User: The target is a histidinol-phosphatase from leotiomyceta, possibly one domain of it. Where does my 73-residue minibinder sit?

Target: MAFTMHSHSGQFCPGHAKDQLEDIIKHAISIGYKTMGLTEHMPRYSPADLYPEELDDPEALSCLPPRHAAFLSEATRLRQLYASQLHILIGFEAEWIRASDLPHVRALAADPVVDYFIGSVHHAAGIPIDYDAAYYGKAVAACGGSEEGLYASYYDSQMEMLTALRPKVVGHFDLIRLLSAEPGRKLRGWEGGRVWEKVRRNLEFVAGYGGLLECNTSALRKGLEEPYPSREIAEEWVRLGGRFTMSDDSHGIAQVATNYGRGLGFLESIGVEEVWTFERKGGDGKEEVVEKRVSLREFRSSLGLEIV

Starting binder: DPLEEAAREFIQELRQVAEQYPDFNLAEYKGGSLGDEDIEYLLATPYGRNELRQALYVRQNALRRFLEREAAR

Structure prediction before any mutation:
């Protein structure tokens, strides 16, 4: 019953991930996944959004839409090929930078192959906040010269994304803490609670439309002490009656299910007993994507992570 | 390769800290990004190299905070 709702492959994210998608799927089956969301990054459409290593490639933008189409084609083939062994969900990671991304996300989500998408924010003031320390510092400067200002801008951008997209899965809710000076900082007492009020606003909005927050263990892989979201935010989410899904945010075979023991322990420590995924229910050529509950005990059993 | 050298030097620093502080959780600091196979995997692509730089930065800051707490005792 174990799963991830957030994954990437080297085949369709070259330079950013490793391994062929089919080999990743075989590995996921071998370790006990029963559901897997295939969620490559959506294409970027503006030269302003190219990363430094892409600036010398004149085809860096133009290759992205055809690559995404190739991903959907291969994911469709693999979903059919492995249907008896793994429940494959096809989606993408939406990357919200600005309001003009909305038509692009809508066009991608309209493809009948797509089961869901992840709503993610990786930028503040148009600047990546998860690329490196230098870009993080530029983002701080662009948001008034303080981390408080940067955090406030990040969560305002997230609210824009949530309002526009209402994603079924909200990606790495507090990604802004990754490169911050104090990733474990308590937000409630910080600068009069300004950032905390924005966090609560966003959580209440997601709870209102029934979205899932991912418990994303990639934070642990990168050296943070807690997944995305951190305990302070996750506890508030639980208080609001919010529901979690589970994500490794893997970028190849070596990262599949990494730190899931710690991630499951984190959820248990805040009183969570279950996580949610989706299931495609078919019959007579018509398919519906429905929510599916998985107990943490069943999840652990699938991966051989039982507590004695 | 300066990035690989920095990552492996950091792992050696972690081992030295683990010898000095028996309750230091070495495995938690290495997990998922700084194992030998993980380093080789990440070095293979430009994105993986950037992910390694990120992980190194985050964990060096975490180690610095650990050592500051120990020095204050």
């Amino acid at each position: 019953m174990a799963f991830t709702m957030h994954s990437h492959s080297g085949q369709f994210c070259p330079g950013h991930a490793k391994d062929q998608l089919e080999d990743i799927i075989k590995h996921a089956i071998s370790i006990g996944y029963k559901t897997m969301g295939l969620t490559e990054h959506m294409p970027r459409y503006s030269p302003a959004d190219l990363y430094p290593e892409e600036l010398d490639d004149p085809e860096a933008l133009s290759c992205l839409p055809p690559r995404h189409a190739a991903f959907l084609s291969e994911a469709t083939r693999l979903r059919q090929l492995y249907a008896s062994q793994l429940h494959i969900l096809i989606g993408f990671e939406a990357e919200w930078i600005r309001a003009s991304d909305l038509p692009h996300v809508r066009a991608l989500a309209a493809d009948p192959v797509v089961d869901y998408f992840i709503g993610s924010v990786h930028h503040a003031a148009g600047i990546p906040i998860d690329y490196d320390a230098a870009y993080y510092g530029k983002a701080v400067a662009a948001c008034g010269g303080s981390e408080e200002g940067l955090y406030a801008s990040y969560y305002d951008s997230q609210m824009e994304m949530l309002t526009a997209l209402r994603p079924k899965v909200v990606g790495h809710f507090d990604l802004i803490r990754l490169l911050s000076a104090e990733p474990g900082r308590k937000l409630r007492g910080w600068e009069g609670g300004r950032v905390w009020e924005k966090v609560r606003r966003n959580l209440e909005f997601v709870a209102g439309y029934g979205g899932l927050l991912e418990c994303n263990t990639s934070a642990l892989r990168k050296g943070l002490e807690e997944p995305y979201p951190s305990r302070e935010i996750a506890e508030e989410w639980v208080r609001l009656g919010g529901r979690f899904t589970m994500s490794d945010d893997s970028h190849g075979i070596a990262q599949v299910a990494t730190n899931y023991g710690r991630g499951l322990g984190f959820l248990e420590s805040i009183g969570v007993e279950e996580v949610w995924t989706f299931e495609r229910k078919g019959g007579d050529g018509k398919e519906e994507v429905v929510e599916k509950r998985v107990s943490l005990r069943e999840f652990r059993s699938s991966l051989g992570l039982e507590i004695v | 390769d300066p990035l690989e050298e920095a990552a492996r030097e950091f792992i050696q620093e972690l081992r030295q800290v683990a010898e000095q502080y028996p309750d230091f959780n070495l495995a938690e600091y290495k997990g998922g990004s700084l194992g030998d196979e993980d380093i080789e995997y990440l070095l293979a692509t430009p994105y993986g190299r950037n992910e390694l730089r990120q992980a190194l930065y985050v964990r060096q800051n975490a180690l610095r905070r650990f050592l500051e707490r120990e020095a204050a005792r």

Expert: Mainly through helices 3 and 4, it covers a site around target R221 and K222, bordered by H16, Y131, L178 and H251. Every structure and outcome here is computed, not measured.

User: Mutations are in the binder, and the partners I name are the target's. What about G32->S + D38->M? Loop residue G32 grazes R221; D38 in helix 3 has no stable partner.

Expert: Predicted affinity is higher, and this becomes the parent sequence. Neither new residue touches the target consistently, so contacts don't explain the gain.

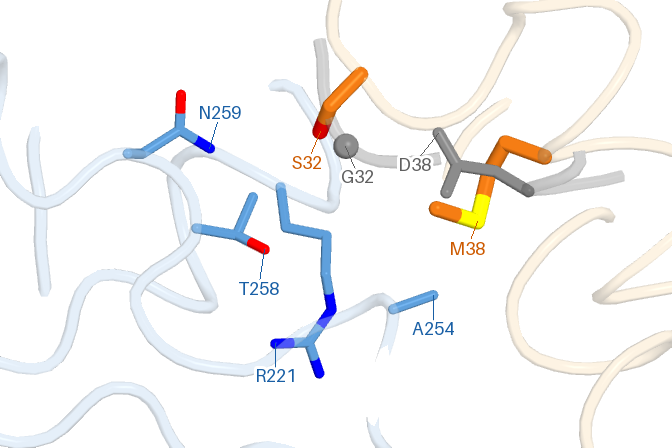
G32->S + D38->M near target R221 and A254, with old side chains gray, new ones orange and target residues blue. Throughout, dashed lines are the polar contacts of just the one model drawn; the text goes by what most predictions agree on, which may be fewer bonds.

User: E28->Q + S32->Y? Neither has a steady partner now, though E28 in helix 2 originally pairs with target R262.

Expert: Predicted affinity is about the same, so the parent sequence stays. Y32 hydrogen-bonds to target A254's backbone and rests against T258, without evident benefit.

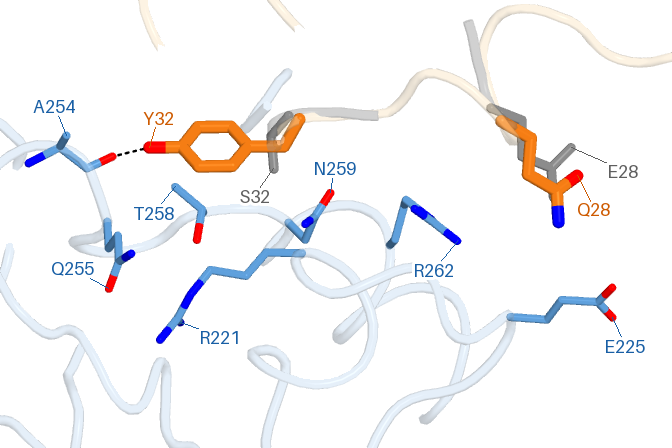
E28->Q + S32->Y near target E225, A254 and T258.

User: A55->S? This helix 4 alanine lies against target K222.

Expert: The mutant has higher predicted affinity and is kept. Serine preserves the packing and adds a hydrogen bond to K222's backbone, which probably helps.

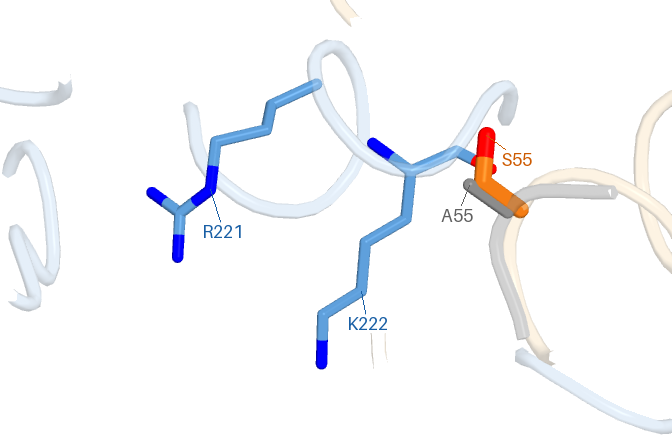
A55->S beside target R221 and K222.

User: A44->I + Q54->H + S55->T? A44 brushes target K18, Q54 hydrogen-bonds to K222 and the D130 and Y131 backbones, and S55 holds K222.

Expert: Predicted affinity is much lower. H54 and T55 keep those bonds, but I44 finds no partner and binder N50 loses target Y131. Bulkier side chains may disturb the fit.

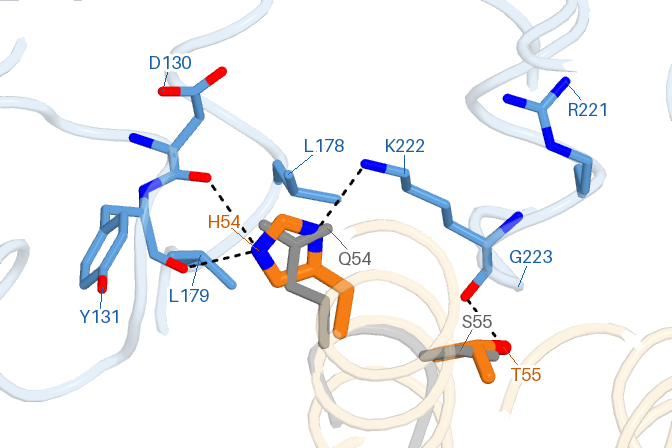
Q54->H + S55->T near target D130, Y131 and K222.

User: S32->D + N50->Q + E51->P? S32 skims target N259, N50 holds Y131, and E51 forms a salt bridge with R221 while contacting K222 and Q255.

Expert: It comes out far lower in predicted affinity, with no reliable placement. Proline removes the charge and may distort helix 4, though its effect isn't isolated.

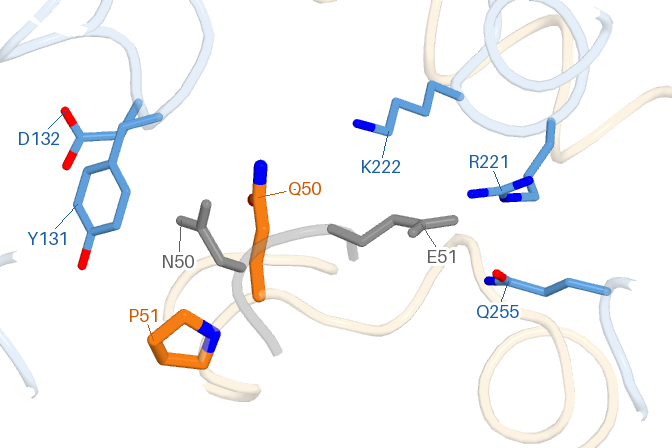
N50->Q + E51->P overlaid on the earlier pose, near target Y131 and R221.

User: E51->Q + S55->T? Both touch target K222, and E51 also engages R221 and Q255.

Expert: Predicted affinity is lower. T55 keeps serine's contacts, while neutral Q51 only grazes K222, so the lost salt bridge is the likelier cause.

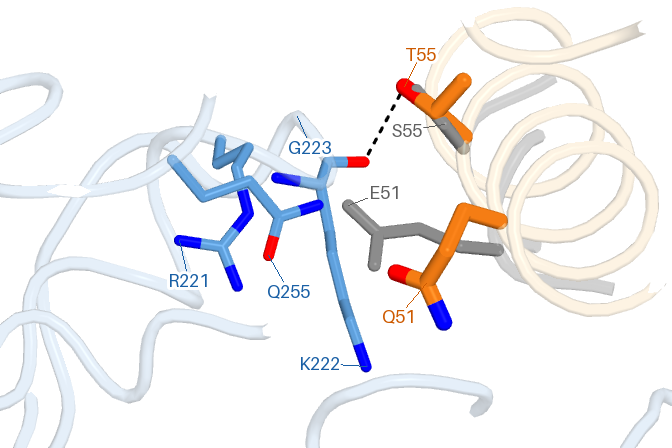
E51->Q + S55->T near target R221, K222 and Q255.

User: Y41->D + S55->A? Y41 in helix 3 rests on target K18 and A254 and bonds to H251's backbone; S55 bonds to K222's.

Expert: This lowers predicted affinity. D41 loses the ring's contacts and A55 the hydrogen bond; both may contribute.

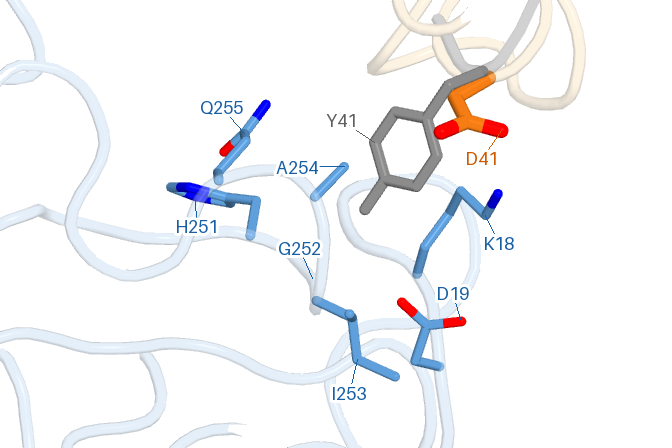
Y41->D near target K18, H251 and A254.

User: S32->E + R59->D + R65->V? S32 brushes target N259, while the helix 4 arginines bond to the backbones of R221 and A181, respectively.

Expert: Predicted affinity is much lower, and the binder's position is uncertain. Aspartate cannot replace R59 as a hydrogen-bond donor, which is one possible cause.

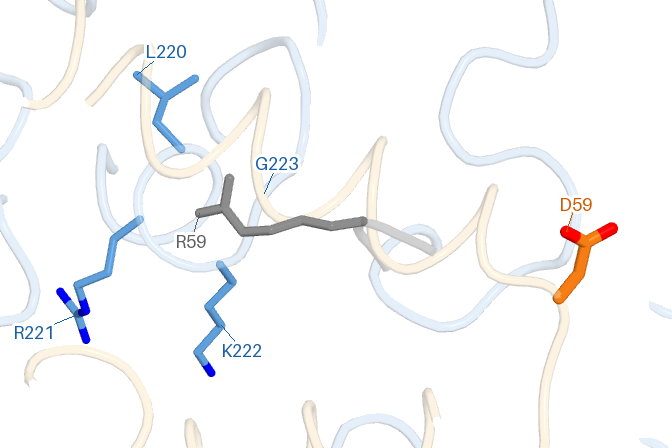
R59->D overlaid on the earlier pose, near target R221 and G223.

User: N50->W + Q54->Y + R59->Q? These bond to the target backbone: N50 at Y131, Q54 at D130 and Y131, R59 at R221.

Expert: The result is far lower predicted affinity, without a dependable pose. Large rings may not fit where the smaller amides approach the backbone.

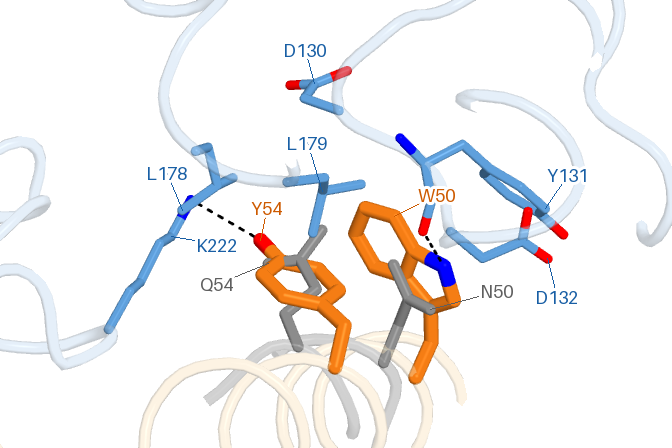
N50->W + Q54->Y near target D130, Y131 and K222.

User: N25->D + E28->R + Y41->W? Only Y41 has steady partners: target K18, H251 and A254.

Expert: Predicted affinity is higher, and all three carry forward. R28 forms a salt bridge with target E225, and W41 spreads over K18, G252, A254 and Q255. Either the charge pairing or the broader ring could help; loop residue D25 stays unengaged.

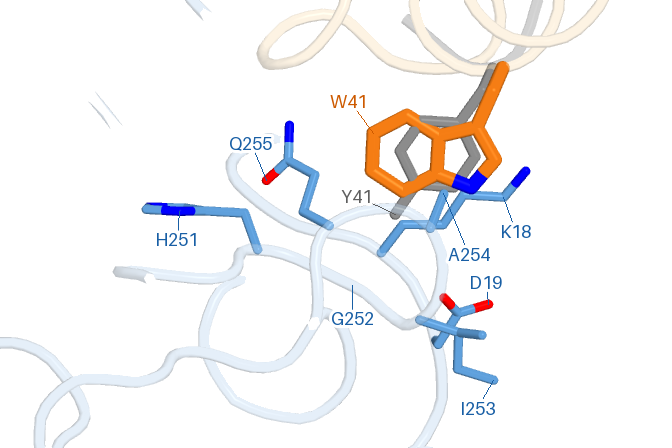
Y41->W near target K18, G252, A254 and Q255.

User: S33->E + N50->M + R65->M? They bond to the backbones of target R221, Y131 and A181, respectively.

Expert: With higher predicted affinity, this becomes the parent sequence. Loop residue E33 lies along target R221 and bonds to N259, M50 packs against Y131, and M65 only skims A181. The new contacts may outweigh the lost backbone bonds.

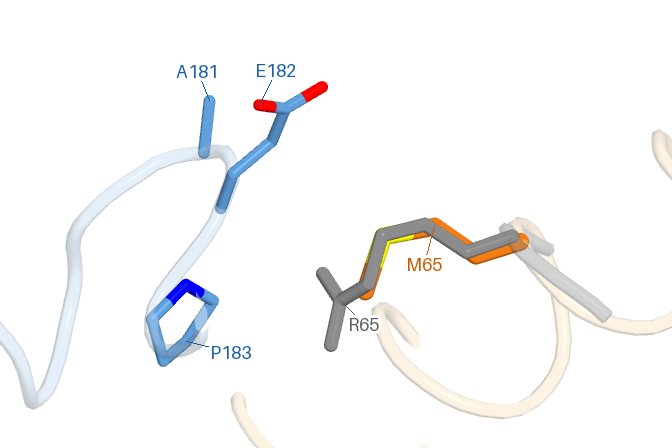
R65->M near target A181, E182 and P183.

User: M38->F + W41->R + E51->H? M38 now touches target A254, W41 covers the patch around it, and E51 pairs with R221.

Expert: Predicted affinity is much lower. F38 and R41 disengage, and H51 touches R221 without a salt bridge. Losing packing and charge pairing together probably explains it.

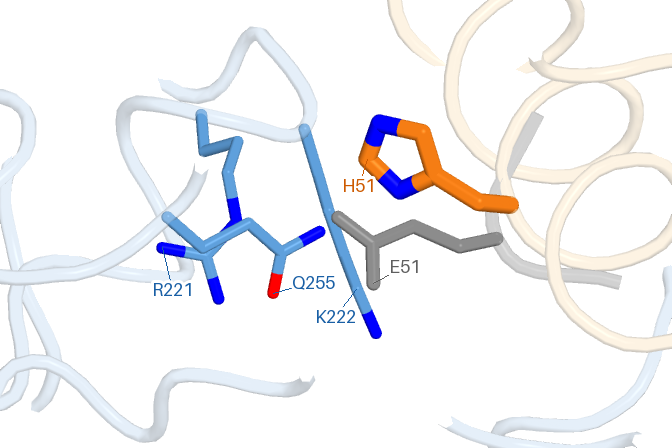
E51->H near target R221, K222 and Q255.

User: E33->M + E51->D + N61->V? E33 bonds to target N259, E51 to R221, and N61 in helix 4 to the S180 and A181 backbones.

Expert: This mutant is far lower in predicted affinity and cannot be placed reliably. Aspartate may be too short, and the other replacements lack hydrogen-bonding side chains, but these effects can't be separated.

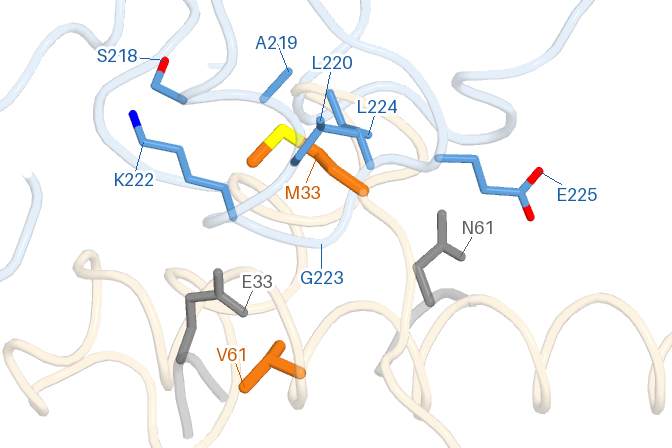
E33->M + N61->V overlaid on the earlier pose, with target L220, K222 and E225.

User: W41->D + V58->I? W41 covers target H251, G252, A254 and Q255; V58 in helix 4 nestles among L178 and K222 to L224.

Expert: Predicted affinity is lower. I58 keeps valine's partners and adds target L179, whereas D41 loses contact, pointing to the missing ring.

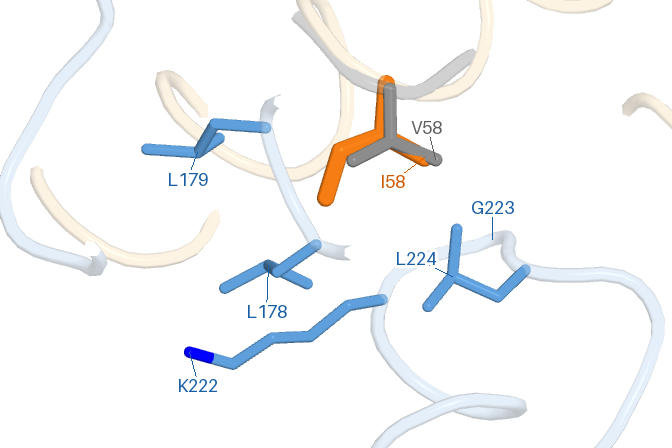
V58->I among target L178, L179 and L224.

User: W41->D + A44->N + Y47->R? W41 covers that same patch, A44 meets target K18, and Y47 in helix 4 lies against H16 and H251, hydrogen-bonding to the latter.

Expert: Here predicted affinity is much lower. D41 and N44 make little contact, and R47 touches target H16 and A17 but not H251. Removing both aromatics probably loosens this edge.

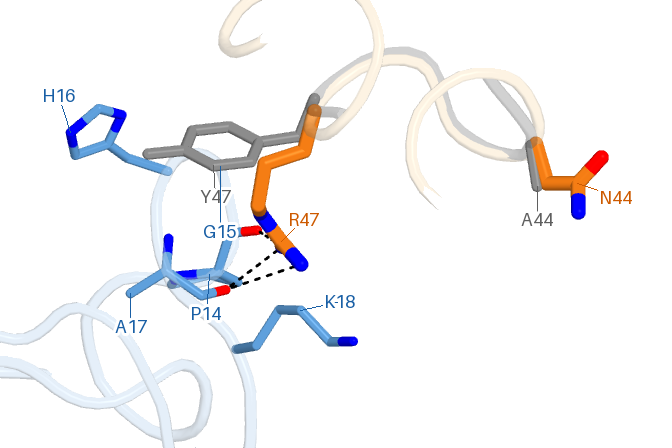
A44->N + Y47->R near target H16 and K18, with the old binder overlaid on the new pose.

User: A44->S + S55->I? A44 rests against target K18, and S55 bonds to K222's backbone.

Expert: Predicted affinity is essentially unchanged, and the parent sequence stays. S44 grazes K18, and I55 meets K222 without the hydrogen bond; its larger surface may compensate.

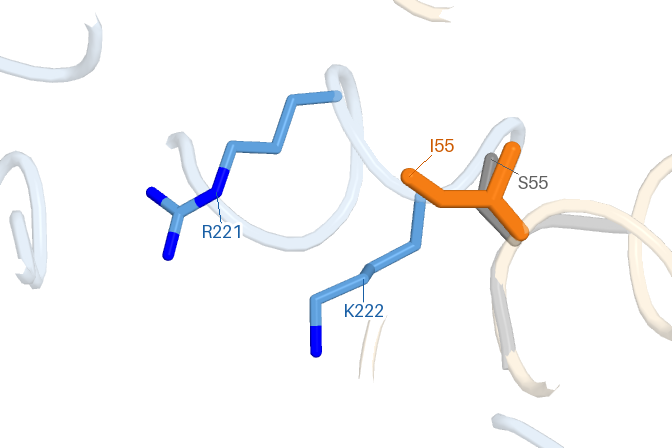
S55->I beside target R221 and K222.

User: Y57->F? This helix 4 ring lies on target A133 and L179.

Expert: Predicted affinity holds about level, so Y57 stays. Phenylalanine keeps both partners, suggesting the hydroxyl matters little.

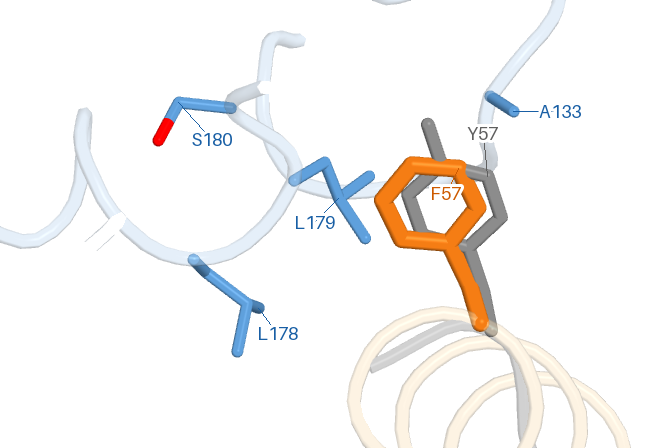
Y57->F near target A133 and L179.

User: Which design is best overall?

Expert: The one carrying N25->D + E28->R + G32->S + S33->E + D38->M + Y41->W + N50->M + A55->S + R65->M, with far higher predicted affinity than the start.

Final binder: DPLEEAAREFIQELRQVAEQYPDFDLARYKGSELGDEMIEWLLATPYGRMELRQSLYVRQNALRMFLEREAAR

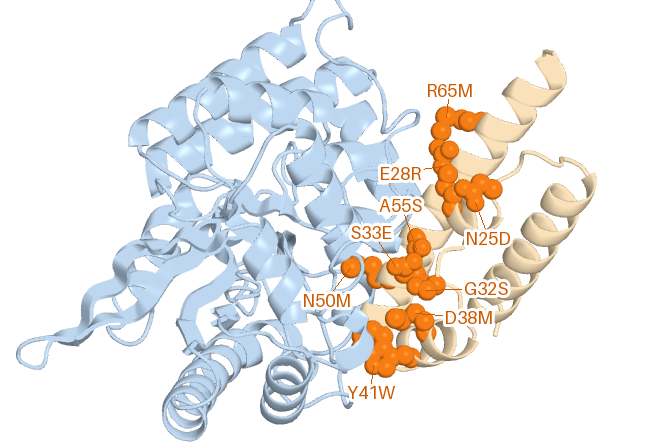
The final complex, with the target pale blue, the binder pale orange and mutated side chains as orange spheres.

User: What does this target want from a binder?

Expert: The predictions favor glutamate at binder position 51 against target R221, and aromatics at 41 and 47 around target H251. Along helix 4, they favor polar Q54, R59 and N61 reaching the target backbone, a ring at 57, and a branched hydrophobic residue at 58. Serine suits 55, though isoleucine appears tolerated. Binder R28, E33, M38 and M50 add contacts, but their individual value is untested.

They disfavor replacing E51, putting charged residues at 41, or swapping out Q54 or R59, although all those warnings come from combined mutations.